The binder covers a largely hydrophobic surface of its target, a DUF4170 domain-containing protein from Alphaproteobacteria. This surface takes in strands, a neighbouring helix and the loops around them. All structures and effects described here are computed predictions, assessed at the interface, and none has been measured.

Target sequence: MSRQDLYLVFGGALVDPRENVLAEPDKTDVVGVFATYDAALKAWRGRSQANVDDAYVRYFIAPLHRLMHPDEEGV

Starting binder, an 85-residue minibinder: SELEELLLVIEAAIILSTFAIPNPEHQKLVIVILKKLFSRYPMGEKMVKMLNEMEGMSEEELKEGFKEVIEEAKKLREEVEKLLQ

Computed backbone of the complex, before any changes:
Amino acid sequence: MSRQDLYLVFGGALVDPRENVLAEPDKTDVVGVFATYDAALKAWRGRSQANVDDAYVRYFIAPLHRLMHPDEEGV
Amino acid sequence: SELEELLLVIEAAIILSTFAIPNPEHQKLVIVILKKLFSRYPMGEKMVKMLNEMEGMSEEELKEGFKEVIEEAKKLREEVEKLLQ
């Protein structure tokens, strides 16, 4: 049993800047997996800044270790 | 190190594949994410081939495909841990 904080940083072009829905999921920009939030935040910031001129491009930090606790899965 | 980074990718693969099995709407995105992560590592080549084959599978076939990804990830984790010792 390995309990590891894991953060996935990924992004891409959105359908609508106000909705977090990727327009082309197959073209997702996967930045990396990181062991700490600070490392993920640095990567997120770097990629977000590189795309600052495109309002439709957005990056996310996903805490993967929380997927083992389905907070909305209850359906 | 590169091996330590790969361990993180392996753990992500187990979690994301487990998540994808009951959530068909996320299966394609998980395949894309894992392919891109493993493509960075020579030891990830078999995983990338498995994930490429999964792109053409039906929803039912993908459930079994993700179980195979989990088993391969566990085997790869053992191999990497041996190299780190």

The binder's first helix lies across target V33, L64 and L67, while its second follows the target from D26 to V33. Each variant is built on the running best and compared with it.

## Variant 1: L37→Q

The swap L37→Q, in the binder's second helix, is strongly disfavored by the calculation. Leucine rests against target V30, G32 and V33, whereas with glutamine the binder cannot be placed reliably. A polar amide probably suits this nonpolar patch poorly.

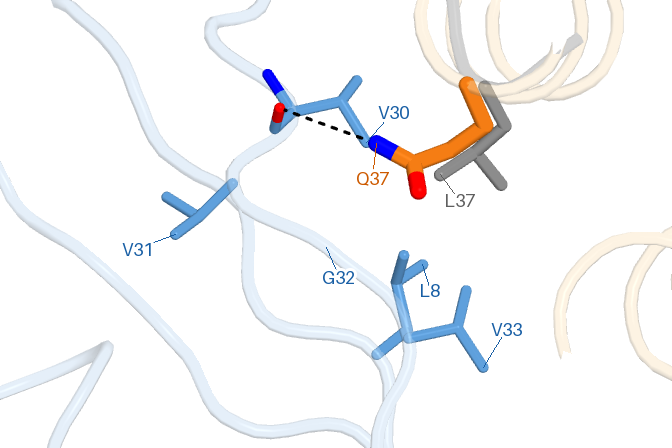
Binder L37→Q near target V30, G32 and V33, with the old side chain gray, the new one orange and target residues blue. Dashes in these pictures mark polar contacts in a single prediction; only those that persist from model to model count as bonds in the text.

## Variant 2: V32→L/R40→V

Together, V32→L/R40→V in the second helix are predicted to destabilize the complex. Binder position 32 shifts from target D26 to P25, and binder L37 gains contact with target L8. Valine at 40 cannot reproduce the arginine's hydrogen bonds to the backbone of target V30 and V31. That loss is a plausible cause, although neither swap is tested alone.

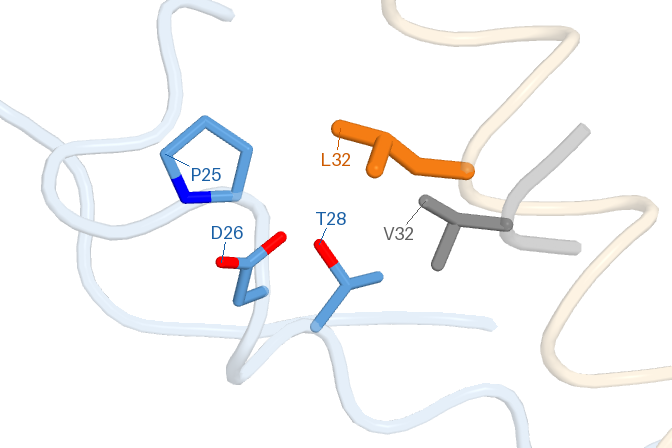
Binder V32→L beside target P25, D26 and T28.

## Variant 3: P22→R

The calculation favors P22→R, in the binder's first helix, and it joins the running best. Proline makes no lasting contact with the target, while arginine just reaches target E72, and binder K36 gains packing against target T28. A positive charge near the glutamate may help, though so faint a contact is only a partial explanation.

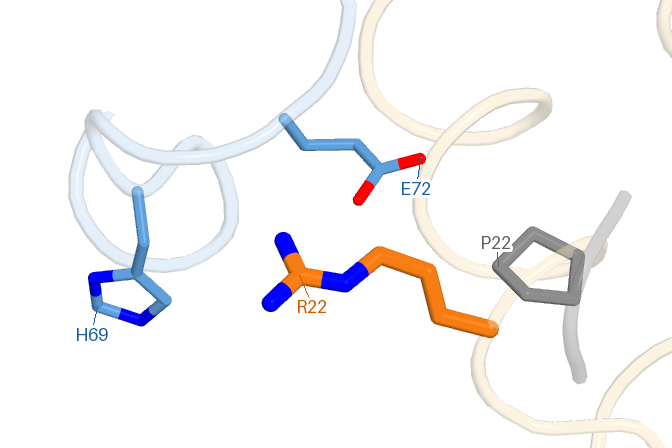
Binder P22→R near target H69 and E72.

## Variant 4: L37→F

L37→F is predicted to destabilize the complex severely. The binder's phenylalanine keeps target V30 and V33, but trades G32 for target L8. Since glutamine also fares badly here, the site seems to need leucine's shape as well as its hydrophobicity.

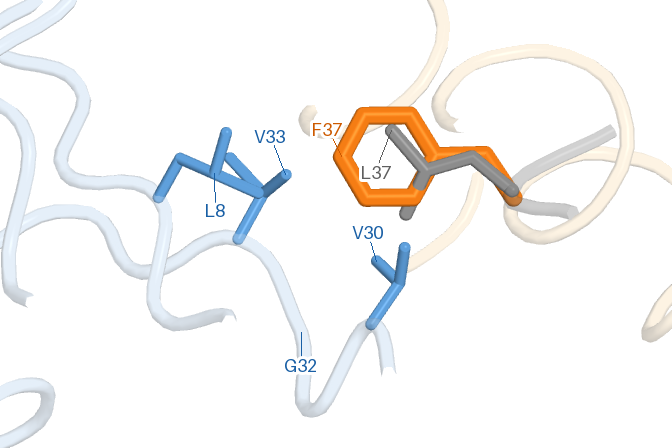
Binder L37→F among target L8, V30, G32 and V33.

## Variant 5: R22→E

R22→E leaves the predicted stability about the same, and arginine stays. The binder's glutamate lies against target M68 in place of the arginine's glancing contact with E72. In this design, position 22 evidently does not depend on a positive charge.

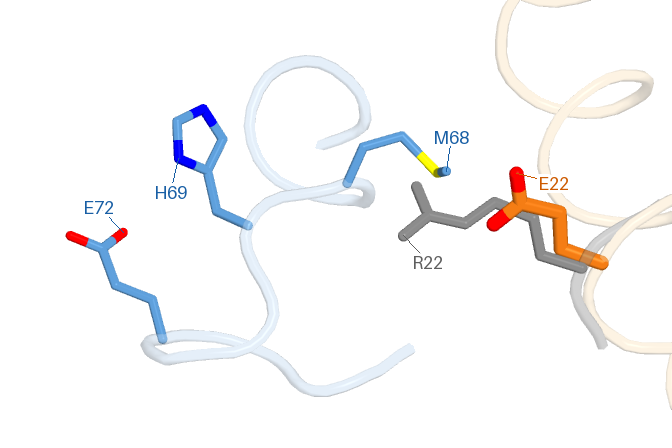
Binder R22→E near target M68, H69 and E72.

## Variant 6: T18→Y

T18→Y, in the first helix, is predicted to stabilize the complex and is carried forward. Threonine has no persistent target contact, but the longer tyrosine reaches E72 and packs against it. Binder R22 gains a hydrogen bond to the backbone of target L67, and binder K36 exchanges packing on target T28 for a bond to its backbone. The ring may help settle the target's C-terminal loop against the binder.

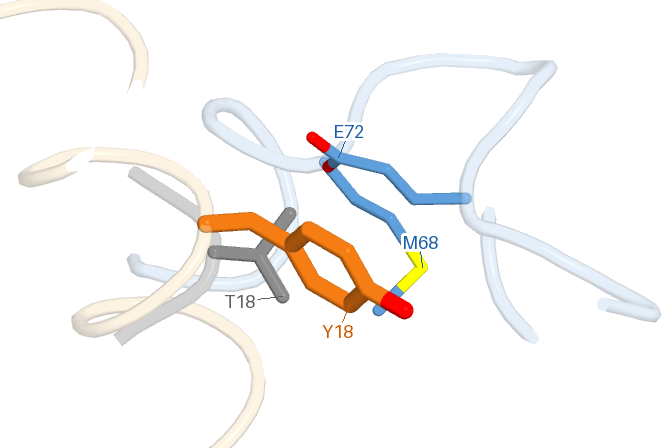
Binder T18→Y beside target M68 and E72.

## Variant 7: L8→T

The calculation disfavors L8→T in the binder's first helix. Leucine spans target L6, V33, F34 and A35, of which threonine retains only V33. Binder K36 also loses its bond to target T28. The shorter, more polar side chain appears to leave this patch underfilled.

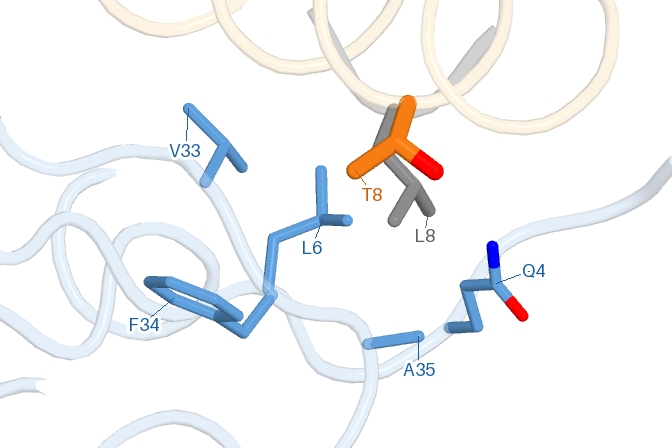
Binder L8→T near target L6, V33, F34 and A35.

## Variant 8: E60→K

E60→K, in the binder's fourth helix, is neutral in the calculation and is not retained. Neither side chain engages the target, which probably explains why reversing the charge matters so little.

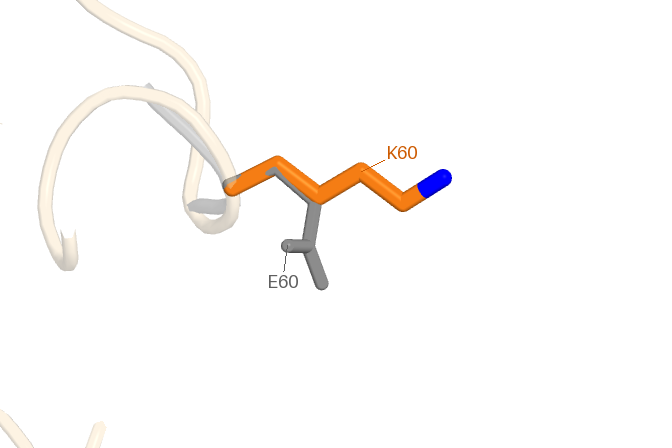
Binder E60→K, with no target residue close enough to be drawn.

## Variant 9: K74→E

K74→E, also in the fourth helix, is predicted to destabilize the complex. The binder's lysine only brushes target V75, and glutamate loses that contact. More changes elsewhere: binder Y18 leaves target E72, and binder R22 loses both its bond to L67 and a salt bridge with E72. The added negative charge may repel the target's acidic tail, which includes E72 and E73.

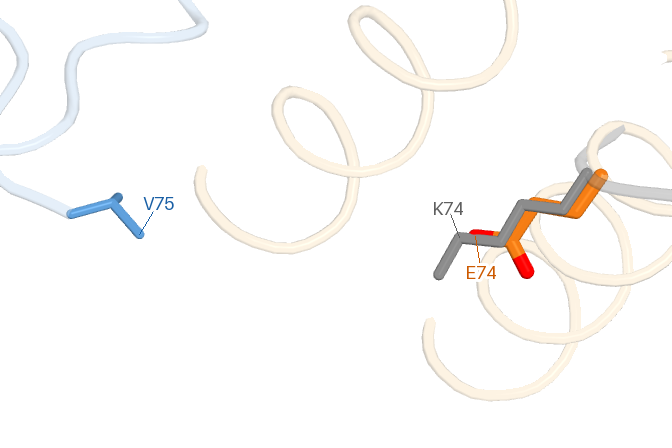
Binder K74→E near target V75.

## Variant 10: R22→G

R22→G is heavily disfavored by the calculation. Glycine gives up the bond to the backbone of target L67 and the salt bridge with E72, and binder K36 loses its bond to target T28. Glycine's flexibility may also loosen the end of the binder's helix.

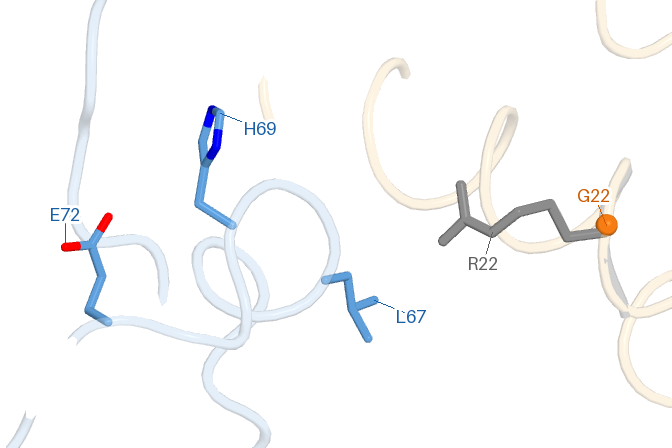
Binder R22→G near target L67, H69 and E72.

## Variant 11: L16→F

The complex is predicted to be less stable with L16→F in the binder's first helix. Leucine contacts target L64, and phenylalanine adds target L8 and L67, while binder K36 slips from hydrogen bonding with target T28 to packing against it. Wider contact brings no benefit, perhaps because the ring crowds the interface.

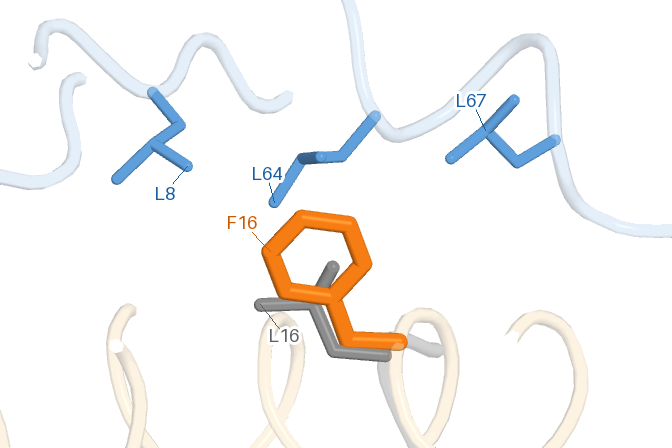
Binder L16→F among target L8, L64 and L67.

## Variant 12: A12→R/V32→T

The pair A12→R/V32→T, in the first and second helices respectively, is strongly disfavored by the calculation. Binder A12 sits against target V33 and binder V32 against target D26, but after the swaps no dependable binding arrangement emerges. A long, charged arginine in the space of an alanine is the likelier cause, although the threonine may contribute.

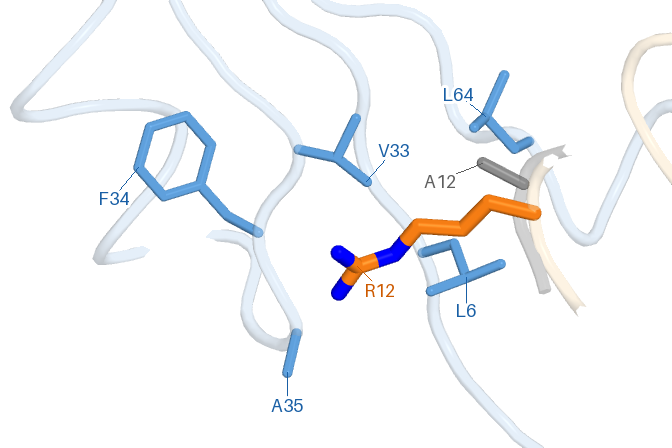
Binder A12→R near target L6, V33, F34, A35 and L64.

## Variant 13: L8→F/E11→V

L8→F/E11→V, both in the first helix, make little difference to the predicted stability and are set aside. The binder's phenylalanine keeps target L6, V33 and A35 but loses F34. Valine packs against target L6, which the glutamate only grazes. A large hydrophobic residue seems tolerable at binder position 8, though the swaps could be offsetting each other.

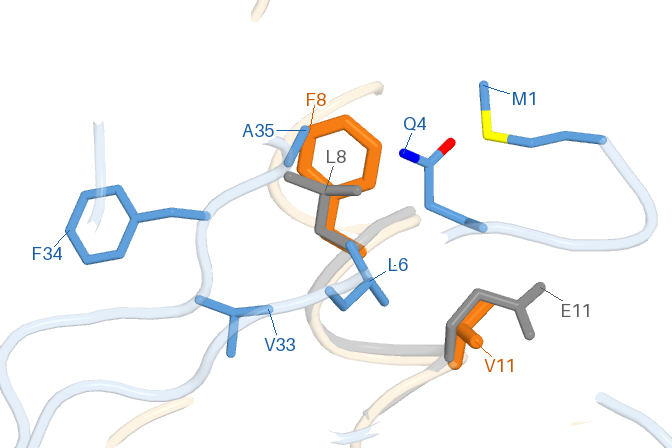
Binder L8→F/E11→V near target Q4, L6, V33, F34 and A35.

## Variant 14: L8→V

L8→V is disfavored by the calculation. Like threonine, the binder's valine keeps target V33 and loses L6, F34 and A35. Because valine is nonpolar, the shared result points to insufficient reach, or to branching close to the backbone, more than to polarity.

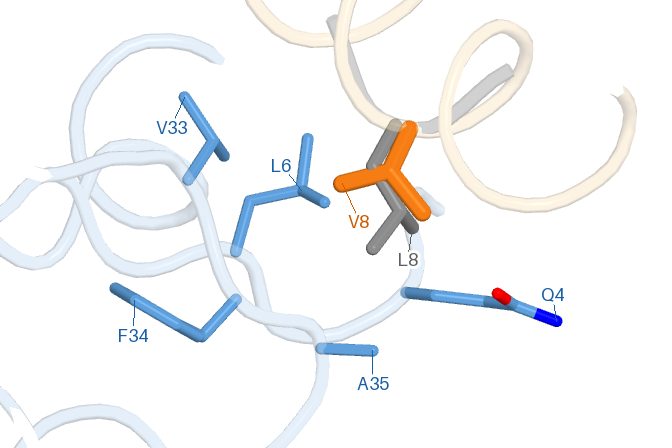
Binder L8→V near target L6, V33, F34 and A35.

## Variant 15: E11→N/R77→K

E11→N/R77→K, in the first and fourth helices, are predicted to stabilize the complex, and both enter the running best. Asparagine replaces a marginal contact with target L6 by a hydrogen bond to Q4 and packing against V75. Lysine bonds to the backbone of target G74, where arginine had no regular partner.

Binder Y18 also gains a bond to the backbone of target E73, and binder R22 one to H69. The target's tail thus appears more fully anchored, but the benefit cannot be assigned to either swap alone.

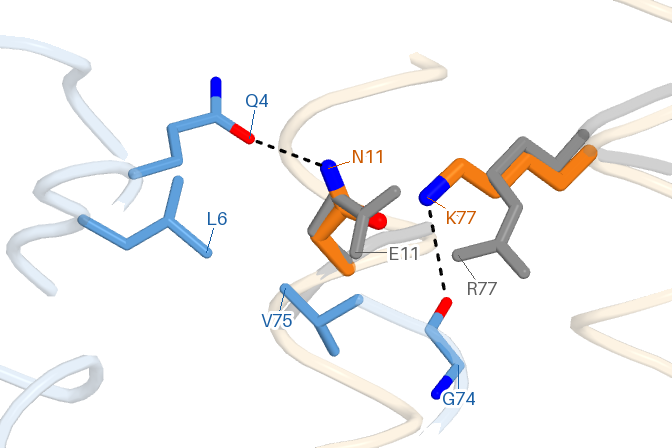
Binder E11→N/R77→K with target Q4, L6, G74 and V75.

## Variant 16: R22→E

On this running best, R22→E is predicted to destabilize the complex. Binder R22 now bonds to target H69 and the L67 backbone, packs against H69 and pairs with E72. Glutamate keeps none of this, and the bonds from binder Y18 and K77 to the target's tail also disappear. The same swap is neutral in variant 5, suggesting that arginine's charge and hydrogen bonds matter once the surrounding network has formed.

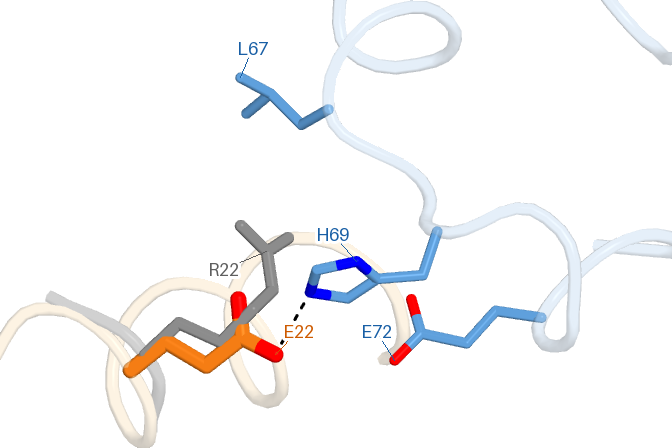
Binder R22→E near target L67, H69 and E72.

## Variant 17: L16→F/R22→F

The calculation strongly disfavors L16→F/R22→F. Binder F16 again extends from target L64 to L8 and L67, while F22 loses the arginine's contacts. Binder Y18 moves from target E72 to M68, binder N11 and I15 release target V75, and binder I33 picks up target F10. L16→F is already disfavored alone in an earlier design, and losing the arginine probably compounds it.

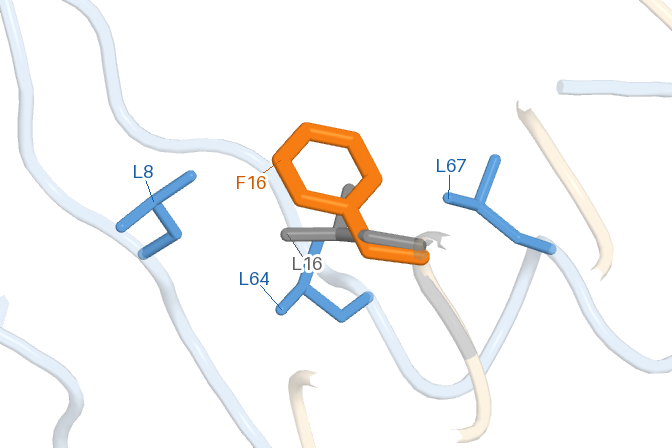
Binder L16→F beside target L8, L64 and L67.

## Variant 18: R22→E/K77→A

A less stable complex is predicted for R22→E/K77→A. The binder's glutamate again makes no lasting target contact, alanine cannot bond to target G74, and binder Y18 loses its bond to E73. The outcome resembles that of R22→E alone, which already breaks the K77 bond, so the lysine's own contribution remains unresolved.

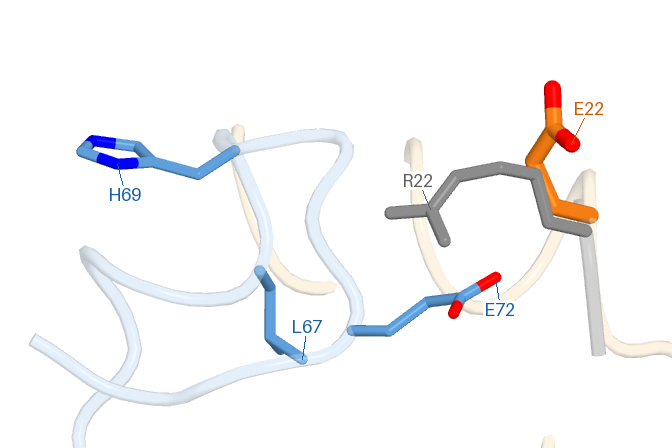
Binder R22→E beside target L67, H69 and E72.

## Variant 19: A12→Y

A12→Y is predicted to destabilize the complex greatly. The binder's alanine fits against target V33, whereas tyrosine yields no trustworthy model of the complex. Together with the variant carrying arginine here, this suggests that there is room only for a small side chain.

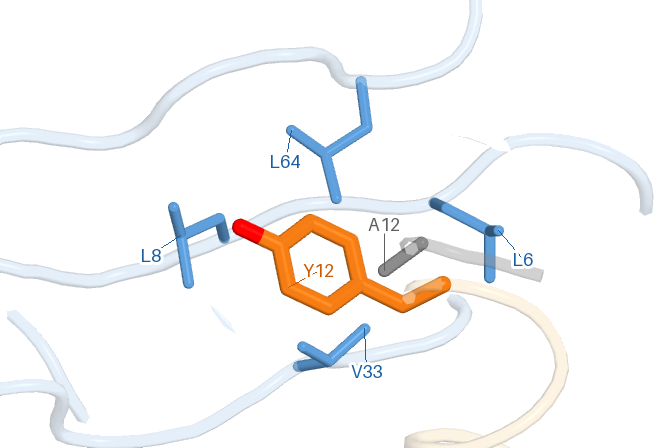
Binder A12→Y near target L6, L8, V33 and L64.

## What the target wants from a binder

The best design overall is variant 15, which carries E11→N/T18→Y/P22→R/R77→K. The calculation favors it strongly over the start and models its interface with confidence.

Final binder: SELEELLLVINAAIILSYFAIRNPEHQKLVIVILKKLFSRYPMGEKMVKMLNEMEGMSEEELKEGFKEVIEEAKKLKEEVEKLLQ

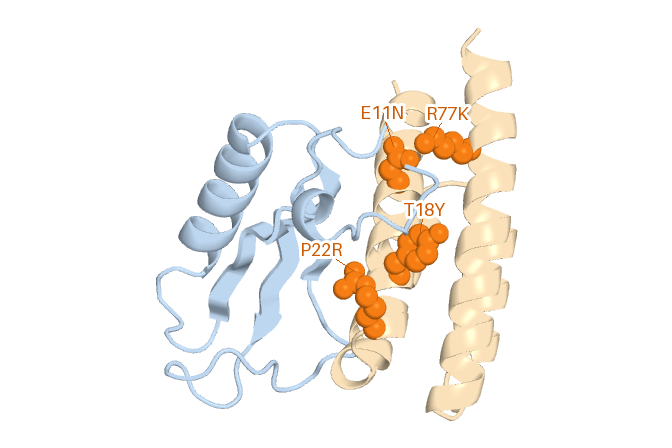
The final complex, with the target pale blue, the binder pale orange and side chains that differ from the start shown as orange spheres.

The predictions favor a closely fitted hydrophobic centre. Around target V33, the binder needs a small residue such as alanine at 12, leucine at 37, and at least leucine's reach at 8. Leucine is preferred to phenylalanine at 16, against target L64. Binder I15, F19 and I33 complete this surface, and K36 and R40 bond to the target backbone at T28, V30 and V31, though none of these is swapped alone.

The predicted gains come at the edge, mainly along the target's acidic tail. They favor tyrosine at binder position 18, arginine at 22 between target L67, H69 and E72, and the combination of asparagine at 11 with lysine at 77. The calculation argues against bulk at 12, glutamine or phenylalanine at 37, short side chains at 8, glycine at 22, and negative charge at 74 or, once the polar network is in place, at 22.